# Editing a nanobody against a Synechococcus lipoprotein-like protein

The surface this nanobody covers is a patchwork of strands, loops and a little helix, with aromatic rings set among acidic and other polar side chains. It belongs to a lipoprotein-like protein from Synechococcus elongatus.

Target sequence: MKQFIFASSAAIALLTPTSALASEVWATVYHSSYHNGRTASGERFNYYGYTAASARYPMGTQLQVSRGGRSVTVRVNDRCNCDLDLAYGAMRDLGGHSNWSGPVRVRVLR

Starting nanobody: EVQLVESGGGLVQPGGSLTLSCAASGSIRKFYNAAWYRQAPGKKRELVAGISSSGTPHYMDSVKGRFTISRDNAKNSVYLQMNSLRAEDTAVYYCAAFFRGYGRKMYWGQGTLVTVSS

Backbone model:
């Protein structure tokens, strides 16, 4: 039942329009002092969670974020004057440190 | 208020080169990190290259080997050397940056147009 899922992924990457490709953005990490602060969504920010601030993606959007062969799912729950500002929990799972910045690939899941 | 001022855009033939510059003014604070984005007509703005606070460069795959990002902390400036230019590199190029002590505010320049045509 599940064995045919892999067979198509490599070929699709060569044929798909650019709308199927992930966007690349420059990501940063929240400073730990924001922990338990109120976000634009009204939720409290969890520094160790899996959320992001963004001006590019709407509130509530779920994103697959990828870096260096790792990926994580985050939900946009805050705003910033930035493309993507990640909770440390998400960046840690991407293999980054608490003050890392750099490119990530972003695919909207919904 | 920090202002980012880009320069160096223009018309160039395929295979040509341009150097884009981005200088920060209006603040004594230094770049924390910086990036170049581009936006072609009808497309979303996309990351082209970035440089971390430690000077580590990052490039999107389509420009790797052709473009070089660098920074001069003494001049509070970031550069994008663009070599082997192609028609698909035609876009408005934007400098974007974070500054030490300014939190999560990303600053953007006004953009500089690069046109690659034969």

Every structure and every effect on binding here comes from calculation, not from experiment. Each round edits the running best, which at first is the starting nanobody. In that design, the framework and all three binding loops (CDR1, CDR2 and CDR3) touch the target.

Round 1. The edits are H to Y at position 58 in CDR2 and F to I at position 98 in CDR3. Predicted affinity falls. In the running best, binder H58 rests against target W26 and P103, and binder F98 against target T28. The variant cannot be placed reliably, so its contacts are unknown and neither edit can be singled out. Both are dropped.

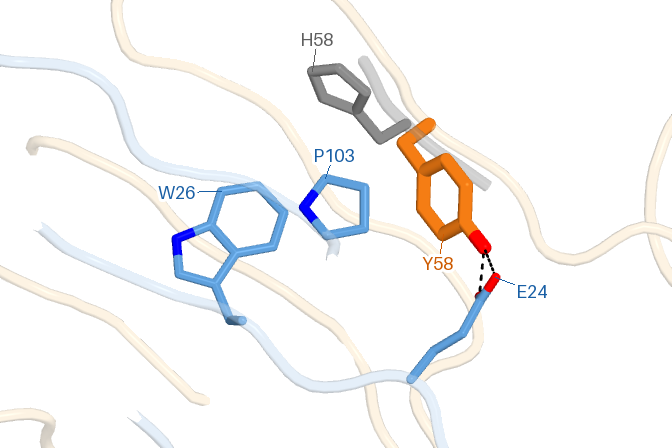
H to Y at binder position 58, with the old side chain in gray, the new one in orange, and target E24, W26 and P103 in blue. The close-ups each come from a single predicted structure, whose polar contacts are dashed; some don't hold up in repeat predictions, and the text doesn't count them.

Round 2. CDR3 takes F to T at position 98 and R to Y at position 104, and the calculation disfavors the pair. Binder R104 normally lies against target Y30 and Y34, forms salt bridges with target D78 and D85, and hydrogen-bonds to the backbone of target R79. Tyrosine has no positive charge to offer those aspartates, a plausible cost, but the new pose is uncertain and position 98 changes too.

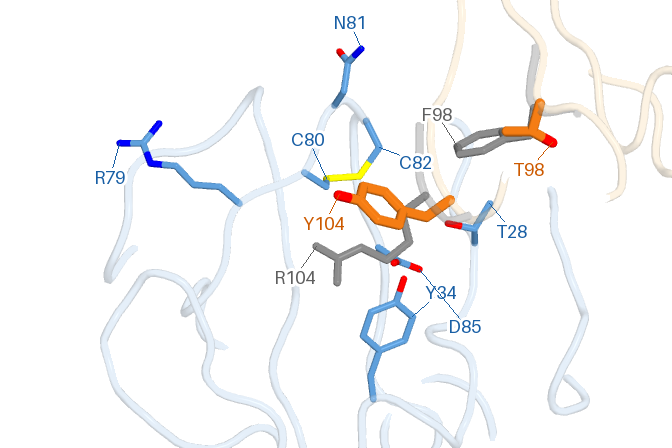
R to Y at binder position 104 and F to T at 98, overlaid on the earlier pose near target T28, Y34, R79 and D85.

Round 3. A single edit in CDR3, M to N at position 106, leaves predicted affinity about level. Either residue hydrogen-bonds to target N81 through its backbone and sits against target C82, while binder R100 gains a hydrogen bond to target N99. Backbone bonds need no particular side chain, which may explain the tolerance. The starting design remains the running best.

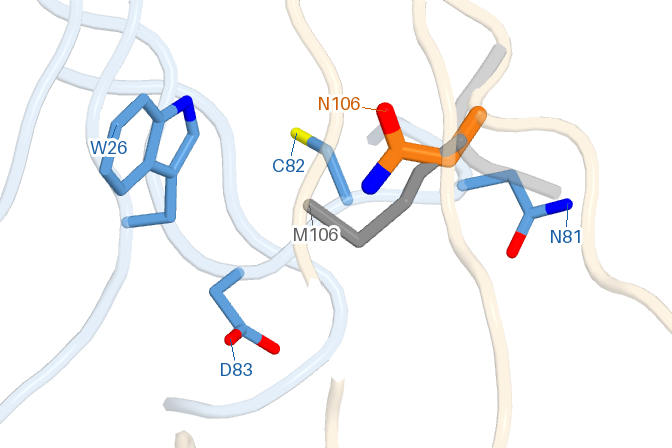
M to N at binder position 106, beside target W26, N81, C82 and D83.

Round 4. H to Y at position 58 returns, now with F to L at position 98. The modelled interface deteriorates. No dependable pose shows what becomes of the old contacts with target W26, P103 and T28. As in round 1, one ring grows while another gives way to a branched side chain, and the effects cannot be separated. Neither edit is kept.

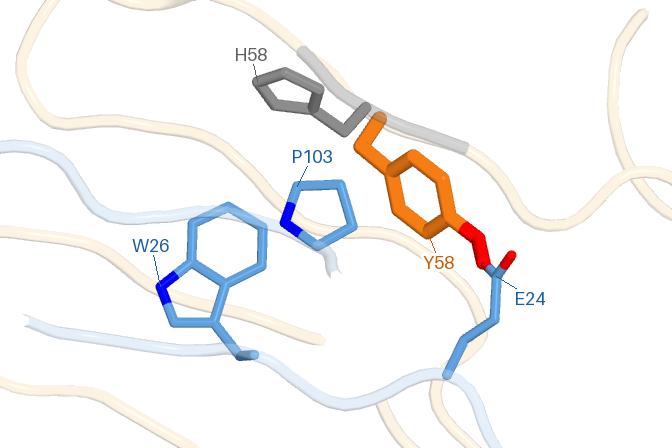
H to Y at binder position 58, near target E24, W26 and P103.

Round 5. With S to D at position 54 in CDR2 and K to D at position 105 in CDR3, predicted affinity rises. Binder K105 only grazes target N81, whereas D105 hydrogen-bonds to its backbone. Position 54 has no lasting contact either way. Elsewhere, binder S52 gains a hydrogen bond to the backbone of target S101, and binder M60 settles against target E24 and P103. The benefit may thus be spread across the interface, and both edits are carried forward.

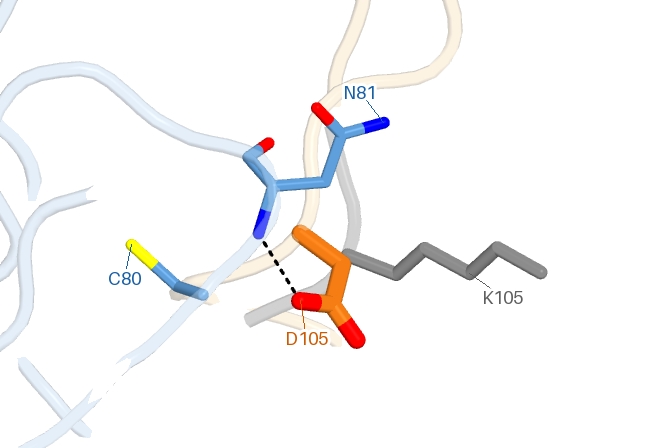
K to D at binder position 105 beside target C80 and N81, with the old binder overlaid on the new pose.

Round 6. This round combines A to F at position 35 in CDR1 with three CDR3 edits: F to M at 98, G to W at 101 and R to Y at 104. Predicted affinity falls sharply, and no reliable pose emerges. Binder A35 lies against target W26, where a ring may not fit, and tyrosine cannot reproduce the salt bridge from binder R104 to target D78. Any of the four could contribute, and all are discarded.

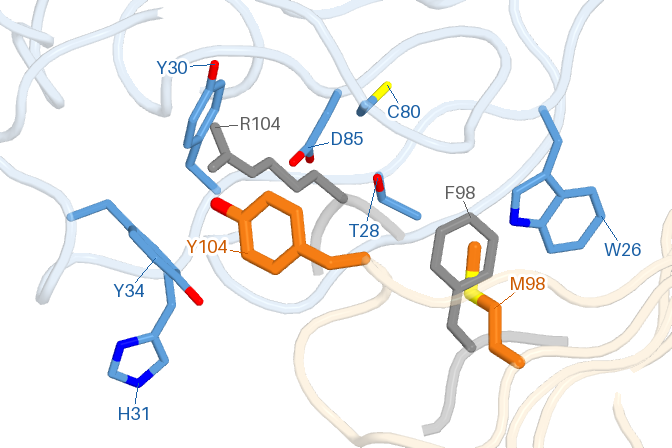
R to Y at binder position 104 and F to M at 98, with target residues including W26, T28, Y30 and D85.

Round 7. Two CDR3 neighbors change, D to R at position 105 and M to Q at position 106, and predicted affinity decreases. Both original residues hydrogen-bond to target N81, but the variant's contacts are unresolved. Since position 106 tolerates asparagine in round 3, the charge reversal at 105 is a reasonable suspect, though it is not tested alone. The running best stands.

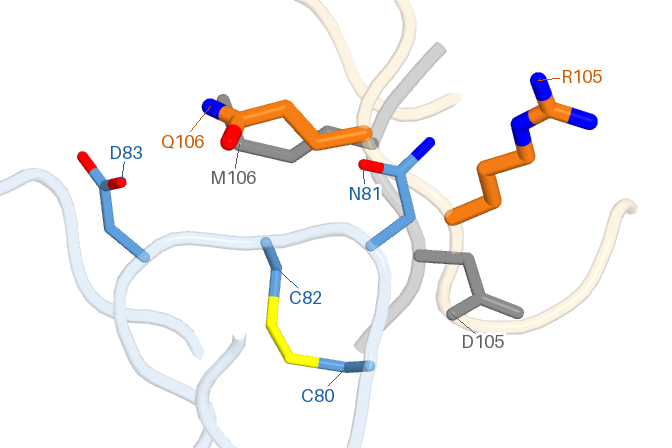
M to Q at binder position 106 and D to R at 105, along target C80, N81, C82 and D83.

Round 8. F to T at position 98 comes with G to L at position 101. Predicted affinity is essentially unchanged. Binder T98 gives up the phenylalanine's contacts with target W26, T28 and C82, and binder L101 merely brushes target N99. Binder N33, A35 and S52 also lose interactions with target W26 or S101, while binder Y102 gains contact with target H31. The contacts do not explain why these losses cost so little. The edits are not adopted.

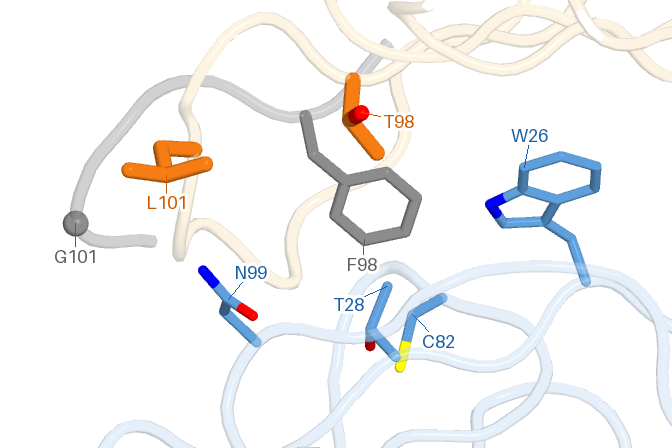
F to T at binder position 98 and G to L at 101, with target W26, T28, C82 and N99.

Round 9. In CDR1, the edits are Y to R at position 32 and N to Y at position 33. The calculation disfavors them, so neither stays. Binder Y32 hardly reaches target N99, but binder N33 nestles against target W26 and S101 and hydrogen-bonds to both. A bulky tyrosine probably cannot copy that small amide's geometry, although there is no trustworthy pose to confirm it.

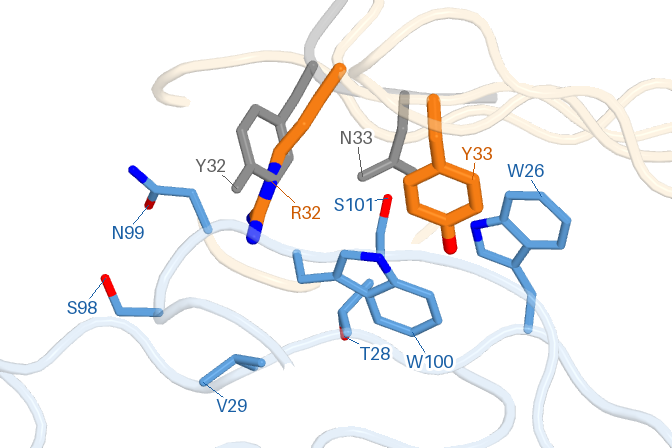
N to Y at binder position 33 and Y to R at 32, with target residues including W26, N99 and S101.

Round 10. A to Y at position 35 is paired with G to N at position 103 in CDR3. The modelled interface deteriorates badly, and the variant has no clear placement. Binder G103 has no stable target contact, while binder A35 touches target W26. Crowding at that tryptophan would fit both this result and round 6, though replacing glycine could also strain the loop. Both edits are dropped.

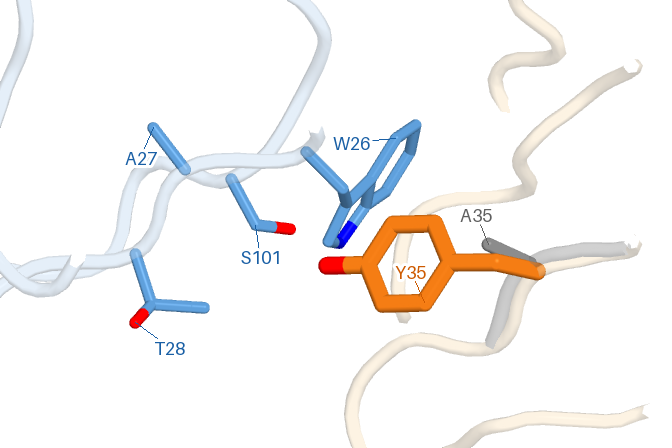
A to Y at binder position 35, overlaid on the earlier pose near target W26, A27, T28 and S101.

Round 11. The only edit is S to N at position 52 in CDR2, and predicted affinity increases. Asparagine keeps serine's hydrogen bond to the backbone of target S101, adds one to its side chain and leans on target W26. The amide's longer reach seems to outweigh the interactions that binder N33, A35 and L47 lose with that tryptophan. This becomes the running best.

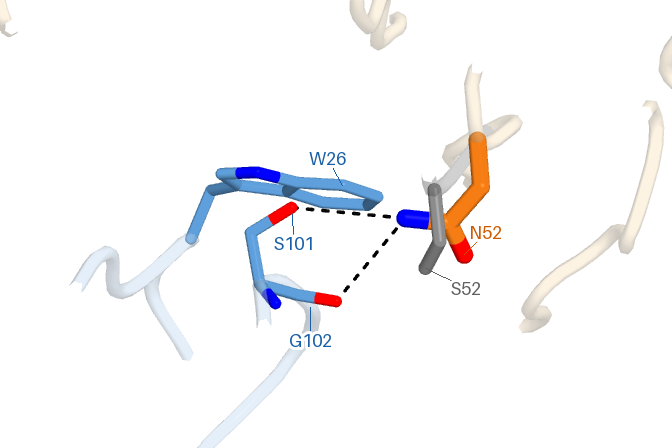
S to N at binder position 52, beside target W26, S101 and G102.

Round 12. All three loops change: R to S at position 29, Y to K at 32, H to Y at 58 and M to F at 106. The set is favored by the calculation and carried forward. Positions 29 and 32 make no persistent contact before or after. Binder Y58 keeps histidine's contacts with target W26 and P103 and extends to target G102 and W100, hydrogen-bonding to the latter. Binder F106 stays against target C82 but lacks the earlier bonds to target N81. Elsewhere, binder N33 and A35 recover their interactions with target W26 and binder Y37 presses on target D83, while binder N33 and N52 lose their bonds to target S101. The tyrosine's wider footprint is a tempting explanation, but it is not isolated, and the same edit appears in the disfavored pairs of rounds 1 and 4.

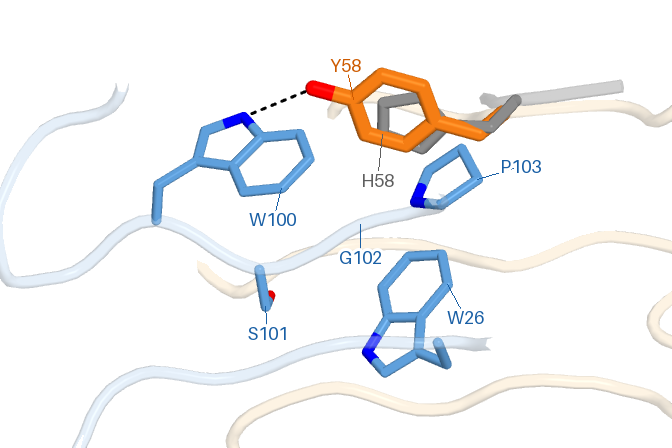
H to Y at binder position 58, with target W26, W100, S101, G102 and P103.

Round 13. N to Y at position 33 joins R to N at position 104, and predicted affinity falls steeply. Binder Y33 touches target W26, T28 and S101 but lacks asparagine's hydrogen bond to the tryptophan. Binder N104 hydrogen-bonds to target T28, D85 and the V29 backbone, replacing arginine's salt bridges and aromatic contacts. Binder N52 regains its bonds to target S101, while binder Y58 loses target W100. The new neutral contacts appear to be poor substitutes, and the running best is retained.

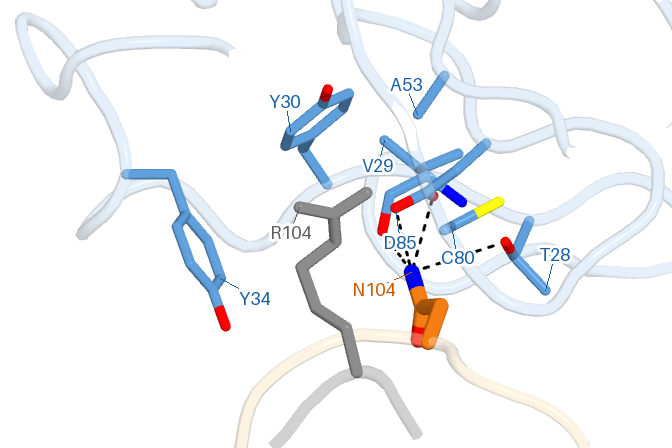
R to N at binder position 104, with target residues including T28, V29, Y30, Y34 and D85.

Round 14. The edits are N to S at position 52 and R to W at position 100 in CDR3. The calculation strongly disfavors them, and they are discarded. Either residue at binder position 52 only skims target W26 and S101, and neither at position 100 holds a contact. Binder R104 even gains packing against target D85. The first edit reverses round 11, but the contacts do not account for so large a decline.

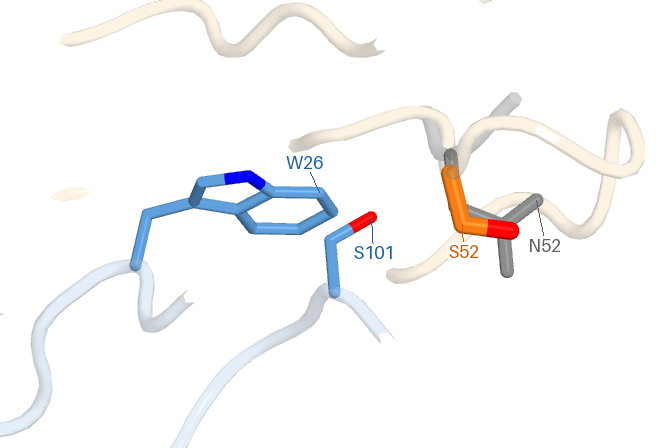
N to S at binder position 52, near target W26 and S101.

Round 15. N to I at position 33 is tried alone. Predicted affinity decreases greatly. Isoleucine touches target W26, but its hydrocarbon side chain cannot make asparagine's hydrogen bond. Binder A35 also slips off target W26, binder L47 leaves target P103, and binder Y58 loses its bond to target W100, though binder R104 gains one to target Y30. A small polar residue here seems to help seat the surrounding interface, and N33 stays.

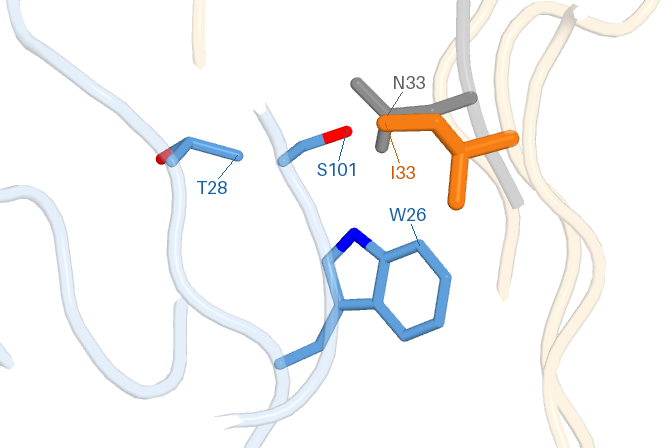
N to I at binder position 33, beside target W26, T28 and S101.

Round 16. CDR3 takes R to G at position 100 and Y to L at position 102, and the modelled interface improves. Binder Y102 has no consistent partner, whereas L102 tucks against target H31 and Y34. Position 100 still makes no lasting contact. Hydrogen bonds also form from binder N33 to target S101 and from binder R104 to target Y30. Leucine may fit those rings better, or glycine may free the loop to reach them. Both edits are kept.

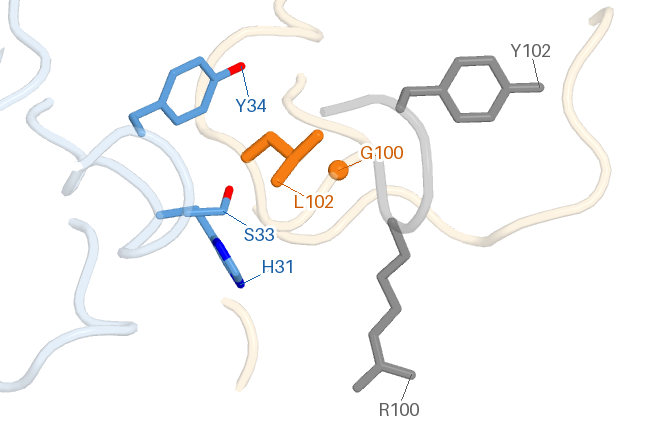
Y to L at binder position 102 and R to G at 100 near target H31, S33 and Y34, with the old binder overlaid on the new pose.

Round 17. With Y to V at position 58 and R to E at position 104, predicted affinity falls a long way. Binder V58 keeps only target P103 from the tyrosine's broad footprint. Binder E104 just brushes target Y34, without arginine's hold on target Y30, D78 and D85. Lost surface and a negative charge near two aspartates are both likely costs, and neither edit is kept.

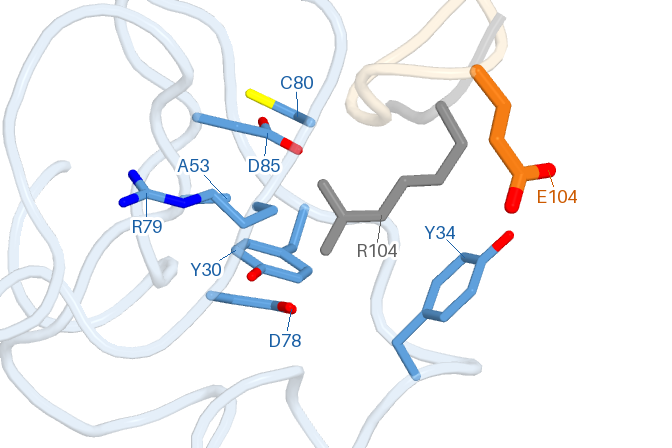
R to E at binder position 104, with target residues including Y30, Y34, D78 and D85.

The best design overall is the one from round 16, with predicted affinity far above that of the start. It carries the edits of rounds 5, 11, 12 and 16, which give the binder S29, K32, N52, D54, Y58, G100, L102, D105 and F106.

Final nanobody: EVQLVESGGGLVQPGGSLTLSCAASGSISKFKNAAWYRQAPGKKRELVAGINSDGTPYYMDSVKGRFTISRDNAKNSVYLQMNSLRAEDTAVYYCAAFFGGLGRDFYWGQGTLVTVSS

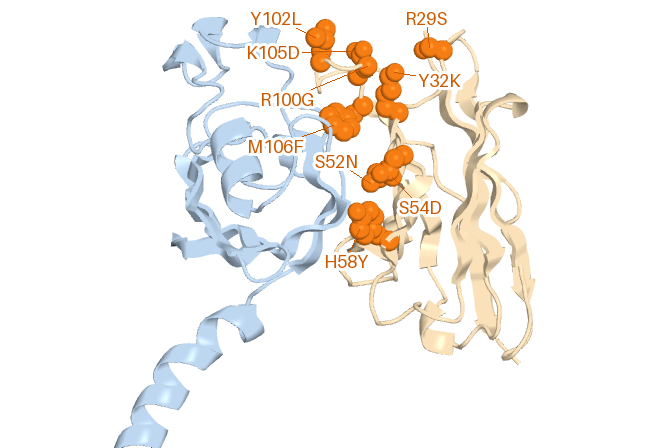
The whole final complex, with the target in pale blue, the binder in pale orange and the side chains that differ from the start as orange spheres.

So what does this target want? The predictions favor a binder that surrounds target W26 without crowding it. That means a small hydrogen-bonding asparagine at binder position 33 and asparagine over serine at 52, near target S101, both supported by single edits. Combined edits suggest alanine at 35 and a broad tyrosine ring at 58. The binder's framework residues Y37, L47 and M60, never edited, complete this patch.

In CDR3, the predictions favor arginine at 104, whose long, positive side chain meets target Y30, Y34, D78 and D85. Leucine at 102, aspartate at 105 and phenylalanine at 106 each belong to a favored combination, although 106 appears tolerant, perhaps because it bonds to target N81 through its backbone.

The calculation argues most directly against isoleucine at binder position 33. It also disfavors every variant with a large ring at 33 or 35 or without arginine at 104, though those changes always come alongside other edits.